Student: The target is Rab GTPase-activating protein tbc-8 from Caenorhabditis elegans.

Target sequence: INTKEVRRMAWPYLLGLFEWNESPESRLEQFTSQYWQDIEEWRVLEAEVRRRDEEAFRAARARKAASPVREESCDVFEDPNEPTCSQHYDRENLITLFRANLHRIDKDVERCDRNLMFFSNKDNLESLRRVMYTYVRRNLEEGYTQGMCDLLAPLLVTFEDEALTLECFSLLMLRQRGKFPQRPGMSKCLLNLRSLIQVVDPQIYALISDIDYAQALSFAFRWFLLDFKRELSYECTYKVWEVIWAAQ

Starting nanobody: EVQLVESGGRLVRTGGSLRLSCAASGFTFDWYVMGWFRQAPGKEREVVAAISWSGDSTWHADFVKGRFTISRDNAKNTVYLQMNSLKPEDTAVYYCAADFSYGEDLYTPSAYDYWGQGTQVTVSS

Predicted structure:
Amino acid sequence: INTKEVRRMAWPYLLGLFEWNESPESRLEQFTSQYWQDIEEWRVLEAEVRRRDEEAFRAARARKAASPVREESCDVFEDPNEPTCSQHYDRENLITLFRANLHRIDKDVERCDRNLMFFSNKDNLESLRRVMYTYVRRNLEEGYTQGMCDLLAPLLVTFEDEALTLECFSLLMLRQRGKFPQRPGMSKCLLNLRSLIQVVDPQIYALISDIDYAQALSFAFRWFLLDFKRELSYECTYKVWEVIWAAQ
Amino acid sequence: EVQLVESGGRLVRTGGSLRLSCAASGFTFDWYVMGWFRQAPGKEREVVAAISWSGDSTWHADFVKGRFTISRDNAKNTVYLQMNSLKPEDTAVYYCAADFSYGEDLYTPSAYDYWGQGTQVTVSS
Repeated sequence: INTKEVRRMAWPYLLGLFEWNESPESRLEQFTSQYWQDIEEWRVLEAEVRRRDEEAFRAARARKAASPVREESCDVFEDPNEPTCSQHYDRENLITLFRANLHRIDKDVERCDRNLMFFSNKDNLESLRRVMYTYVRRNLEEGYTQGMCDLLAPLLVTFEDEALTLECFSLLMLRQRGKFPQRPGMSKCLLNLRSLIQVVDPQIYALISDIDYAQALSFAFRWFLLDFKRELSYECTYKVWEVIWAAQ
Repeated sequence: EVQLVESGGRLVRTGGSLRLSCAASGFTFDWYVMGWFRQAPGKEREVVAAISWSGDSTWHADFVKGRFTISRDNAKNTVYLQMNSLKPEDTAVYYCAADFSYGEDLYTPSAYDYWGQGTQVTVSS
């Protein structure tokens, strides 16, 4: 029995993308169509970002170091007038914001490649990049946060489908931001998670044994899973994720 | 594992030509600015030339302008330095380096993430 194929089928339902009685074929086609439309849209922005990267290269060569005068490590800071709930950016601000996010994504994607055999294949690394770019383009107010690629990567490895990966990742990120509905049985699921951690990593168990249920819920999905990925095999990480997802 | 492997360094006469190659592996080559540096005995490492990730933009130090040409082949993950009209002052160990800073600092060795082991170029009078 192929555990990966079982997960590929089950994880979308566990994450809440599909209802358990749902037959998803038309929705999958819609996800794929929308995904590639989104890519066509942000490729235009990406091209402009890369032109600005070339301009920065040319500007750097014009700025020959004449002396060790203090230079800012980057002239591009986050705008001190951070957009406050604005849904609309003019094109210049959009390109600047997207550029900053793409640079952060590129650095993390490059780092992610070093830890996983799947990503030794450049095509798979480019798939990870495309999915992350698309997510961030849809969610510019949130932007890219270091470590998002570590959460996206196992989904991509499991699904090997960029559009499905994106949709499941989007739901995962909503849950990470503390948008868990309160449900009957949540306390049991958290207790089961603690028991699993005790077996798998007693050092982490000792660290979390004093955390109350509300606090454990608000960070466990991101913080424990990232710790487990560093300390655990992918298989153990997937089992912990499945318990957490089932509790939702 | 990241590797940058330079080749092509040798002894040449004044006025001669030489082509250095640097083969890259273990990272996404076409995402990096590439540079050539050199270090003569008793001197600090200095930048010779740099090239953008796409190859569309290049930079050459004034002391080699018109004589050296940096280029890259992203399909082969290789950066080159064509060195013409060589002078005894060009005698140095030449290093290949990769920079993920999007071209913000071309000059400082510490800005470059990865380095090769170097190849010796000796120009006899």

Tutor: All structures and effects of sequence changes here are computed predictions, not measurements.

Student: Numbering sequentially along each chain, the binder's V33 in CDR1 rests against target F57. What does V33T do?

Tutor: It is predicted to be advantageous and becomes the baseline. Threonine keeps the F57 contact while CDR1 rearranges, gaining hydrogen bonds to target R114 and E126 and losing a salt bridge to K122. A more polar side chain may suit this loop.

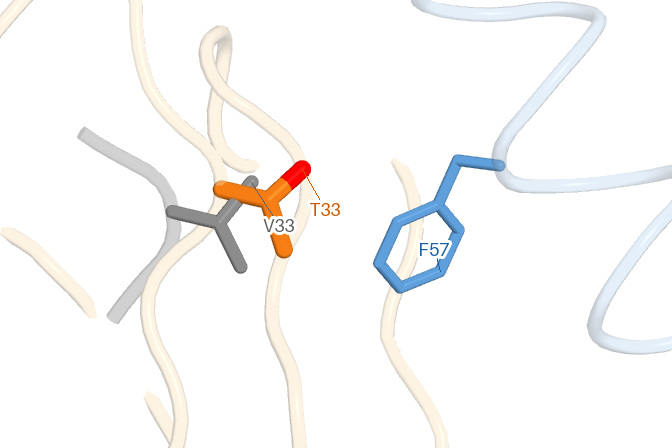
V33T beside target F57, with the old side chain gray, the new one orange and target residues blue. The close-ups each come from a single predicted structure, whose polar contacts are dashed; some don't hold up in repeat predictions, and the text doesn't count them.

Student: What about T33A/D56G? T33 touches target F57, and D56 in CDR2 sits near the similarly charged target E54.

Tutor: The calculation disfavors the pair, so the baseline stays. Alanine still meets F57, while glycine hardly reaches E54. Glycine's flexibility might cost more than removing the repulsion saves, but neither change is isolated.

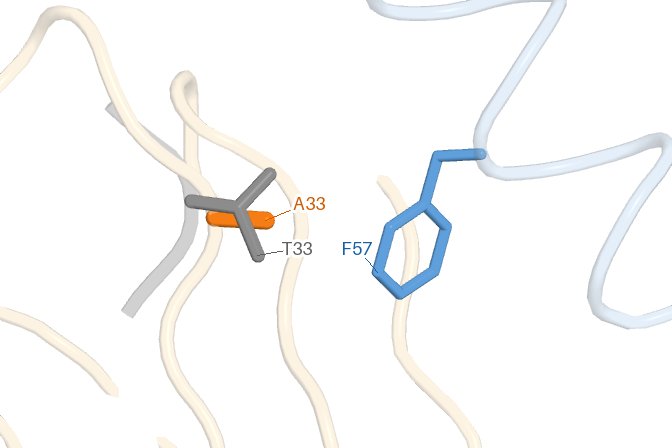
T33A beside target F57.

Student: In CDR2, S52 and W53 hydrogen-bond to target E54 and lie against F57 and R50, respectively. How does S52I/W53K fare?

Tutor: It is predicted to be severely damaging and is dropped. No reliable pose emerges. Losing a small hydroxyl side chain, an aromatic ring, or both plausibly spoils the fit.

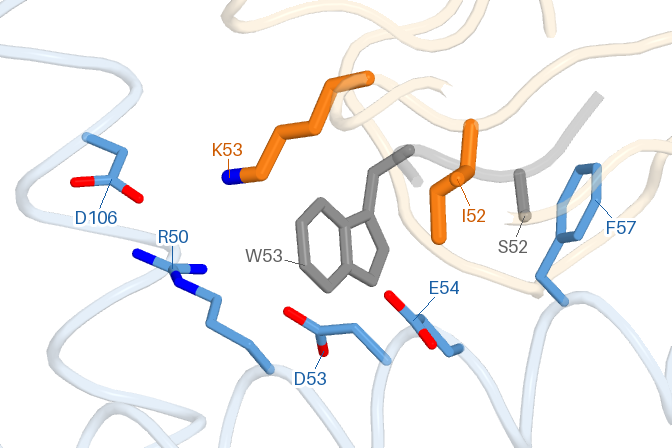
S52I/W53K with target R50, D53, E54, F57 and D106.

Student: And T28R/D56E? T28 in CDR1 hydrogen-bonds to target E110, E126 and R129, while D56 neighbors E54.

Tutor: This variant is favored by the calculation, and both changes carry forward. R28 forms a salt bridge with target D106 and a hydrogen bond with Y133, despite lying near positive R129. E56 still faces a like charge. Arginine's reach seems the likelier explanation, though the changes come together.

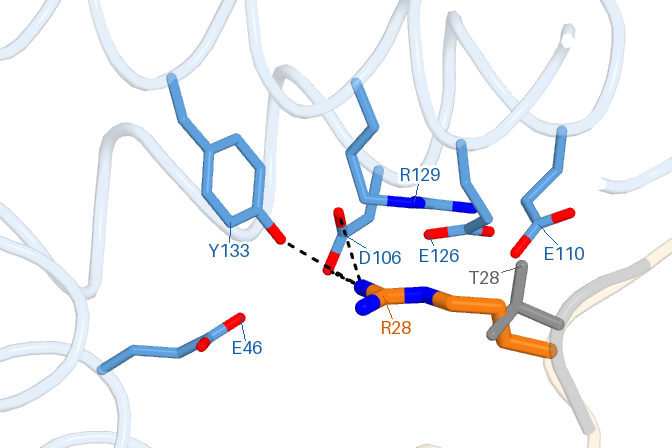
T28R with target D106, E110, E126, R129 and Y133.

Student: F100 in CDR3 leans on target K107 and E110. What happens with T33A/E56D/F100W, which also alters the residues beside target F57 and E54?

Tutor: It is predicted to be tolerated, leaving the baseline unchanged. W100 lies along target R99, L102, H103 and D106, while A33 loses steady contact. Lost CDR1 contacts may offset what the larger ring gains.

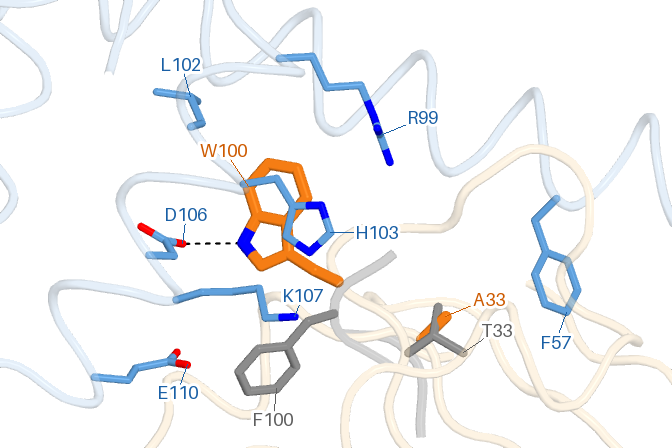
T33A/F100W with target F57, R99, L102, H103 and D106.

Student: What of T33A/E56D alone, at those same sites by target F57 and E54?

Tutor: The prediction is essentially neutral, and the baseline holds. A33 lets go of F57, and D56 remains near E54. Comparison with the previous variant suggests that F100W adds little.

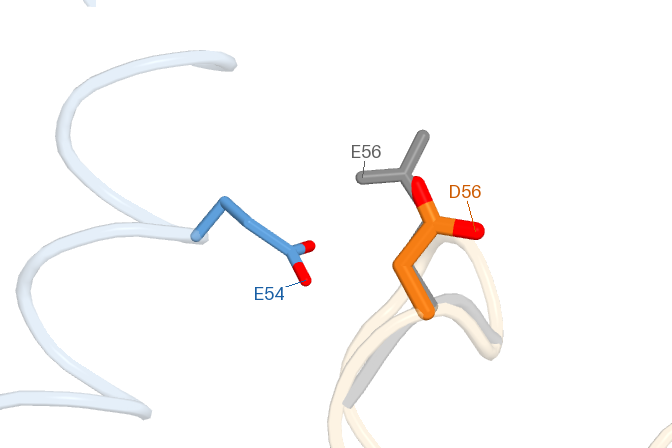
E56D beside target E54.

Student: S57 in CDR2 hydrogen-bonds to target E54 and touches F57. How about S57N?

Tutor: It is probably disfavored, so serine stays. Asparagine keeps those partners and adds target R58 and R61, but CDR1 loses contacts with E110 and R114. The longer side chain may gain locally at the expense of another loop.

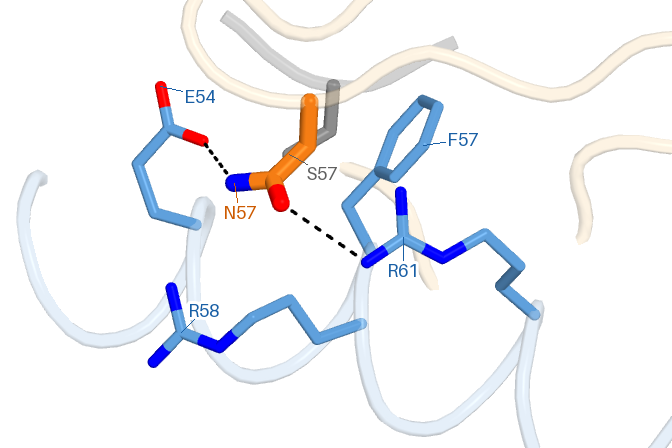
S57N with target E54, F57, R58 and R61.

Student: With T33 against target F57 and E56 near E54, what does T33S/E56D do?

Tutor: The calculation slightly favors it, making it the baseline. S33 retains F57, D56 still neighbors E54, and binder L106 picks up target R61. Since T33A/E56D is neutral, serine may supply the small edge, though the contacts don't clearly explain it.

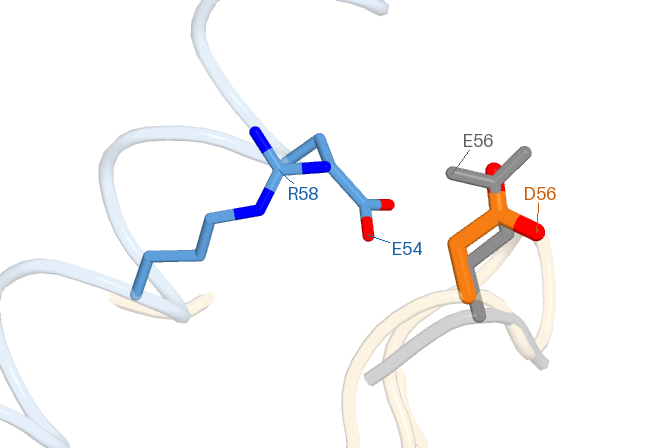
E56D with target E54 and R58.

Student: What about S52F/W53Y/Y102L? S52 contacts target E54 and F57, W53 contacts R50, and Y102 in CDR3 sits among D53, R99, H103 and K107.

Tutor: This is strongly disfavored and is not kept. The binder cannot be placed with confidence. Like S52I/W53K, it enlarges position 52 and replaces W53, so crowding or lost packing is plausible, but Y102L could also contribute.

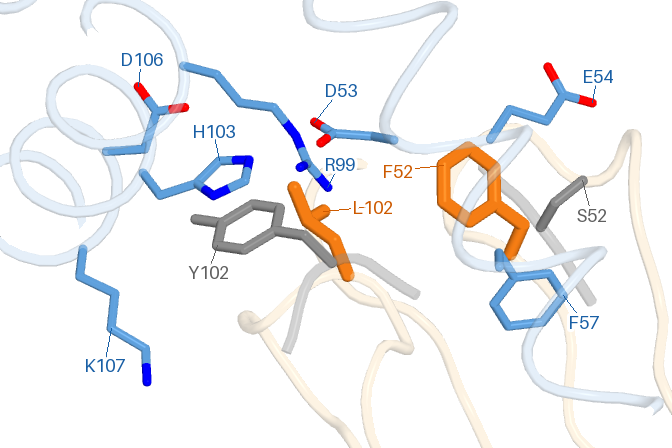
S52F/Y102L with target D53, E54, F57, H103 and K107.

Student: And S33A/F63S? S33 touches target F57, while the binder's framework residue F63 has no stable target contact.

Tutor: The pair is predicted to be tolerated, without displacing the baseline. A33 only grazes F57, and S63 stays uninvolved, which may explain why so little changes.

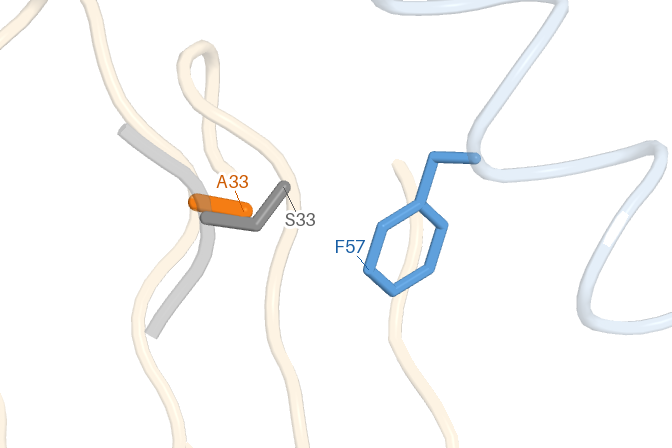
S33A beside target F57.

Student: S101 in CDR3 also lacks a steady partner. What if it changes along with the serine at target F57, in S33A/S101D?

Tutor: That is predicted to be damaging, so both serines remain. A33 touches F57 and D101 forms a salt bridge with target R99, but the pose shifts, bringing binder R28 near positive target R50 and taking F100 off K107. The new ion pair may not repay that rearrangement.

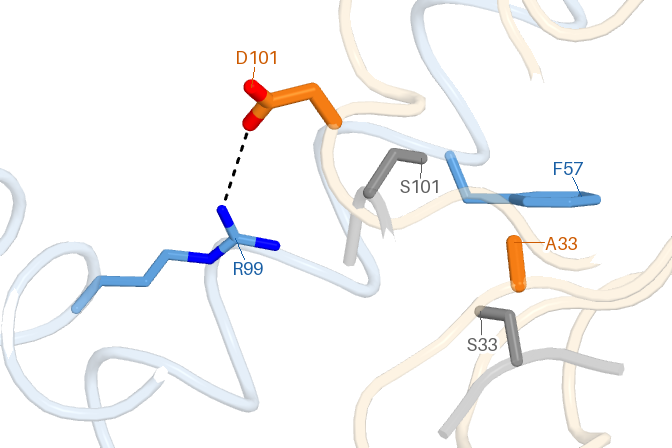
S33A/S101D with target F57 and R99.

Student: How does S33A/L106F/A111E fare? S33 meets target F57. In CDR3, L106 covers target F57, A60 and R61, and A111 has no lasting contact.

Tutor: It comes out about even in the calculation and is not adopted. A33 and F106 keep the same partners, and E111 finds none. That patch apparently accepts either an aliphatic or an aromatic side chain.

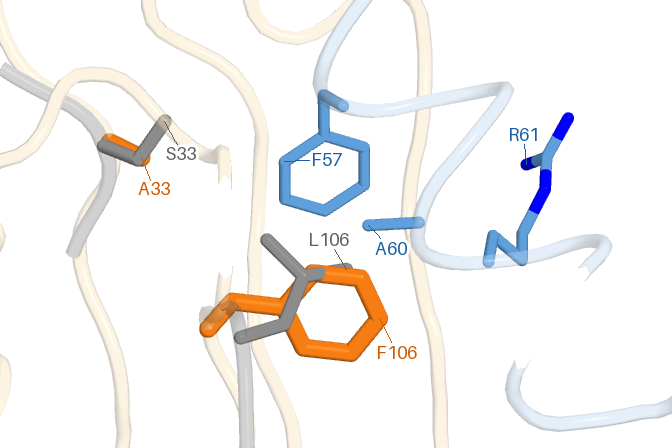
S33A/L106F with target F57, A60 and R61.

Student: What about S33A/D56E, again beside target F57 and E54?

Tutor: These changes are predicted to be tolerated, and the baseline stands. A33 keeps F57, while E56 reaches target R58 for a salt bridge. It also stays close to E54, so attraction and repulsion may roughly balance.

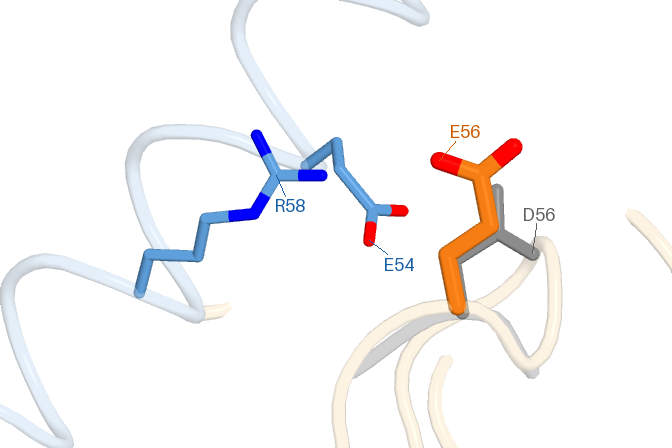
D56E with target E54 and R58.

Student: In CDR3, A98 has no steady contact, and F100 rests on target K107, also hydrogen-bonding to it through the backbone. What does A98R/F100E do?

Tutor: It is predicted to be slightly advantageous and becomes the baseline. R98 forms a salt bridge with target E110, and E100 forms one with K107 while keeping the backbone bond. Matching these neighboring charges probably helps, although CDR1 loses contacts with E110 and neither change is tested alone.

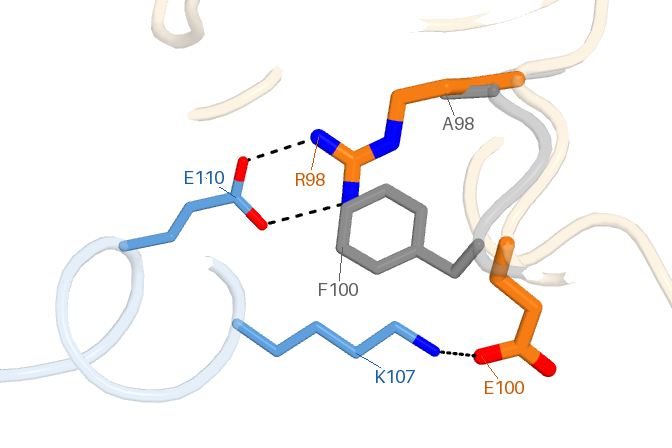
A98R/F100E with target K107 and E110.

Student: Which design comes out best overall?

Tutor: The one carrying T28R/V33S/A98R/F100E. The calculation strongly favors it over the start and models its interface with confidence.

Final sequence: EVQLVESGGRLVRTGGSLRLSCAASGFRFDWYSMGWFRQAPGKEREVVAAISWSGDSTWHADFVKGRFTISRDNAKNTVYLQMNSLKPEDTAVYYCARDESYGEDLYTPSAYDYWGQGTQVTVSS

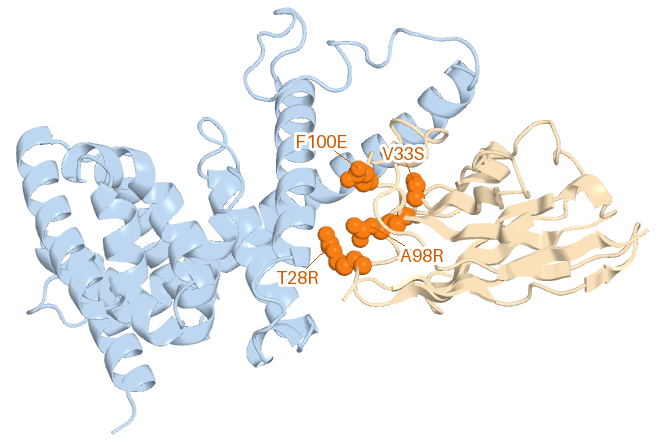
The final complex, with the target pale blue, the binder pale orange and side chains that differ from the start as orange spheres.

Student: What does this target want from a binder?

Tutor: The predictions favor complementary charges along its helices: arginine at binder position 28 for target D106, arginine at 98 for E110, and glutamate at 100 for K107. Around target F57 and E54 they favor small side chains, with serine at 33 against the ring and serines at 52, 54 and 57 hydrogen-bonding to the acid.

Larger binder residues supply the modelled packing: W31 and W53 against target R50, Y102 against D53, H103 and K107, and W59, L106 and Y107 over the patch formed by F57, A60 and R61. Position 56 accepts either acid, and 106 accepts leucine or phenylalanine.

The predictions argue most strongly against enlarging S52 while replacing W53. They also disfavor the variants containing D56G or S101D, and probably S57N. An added salt bridge or hydrogen bond is not enough by itself, since its predicted value depends on how the rest of the interface responds.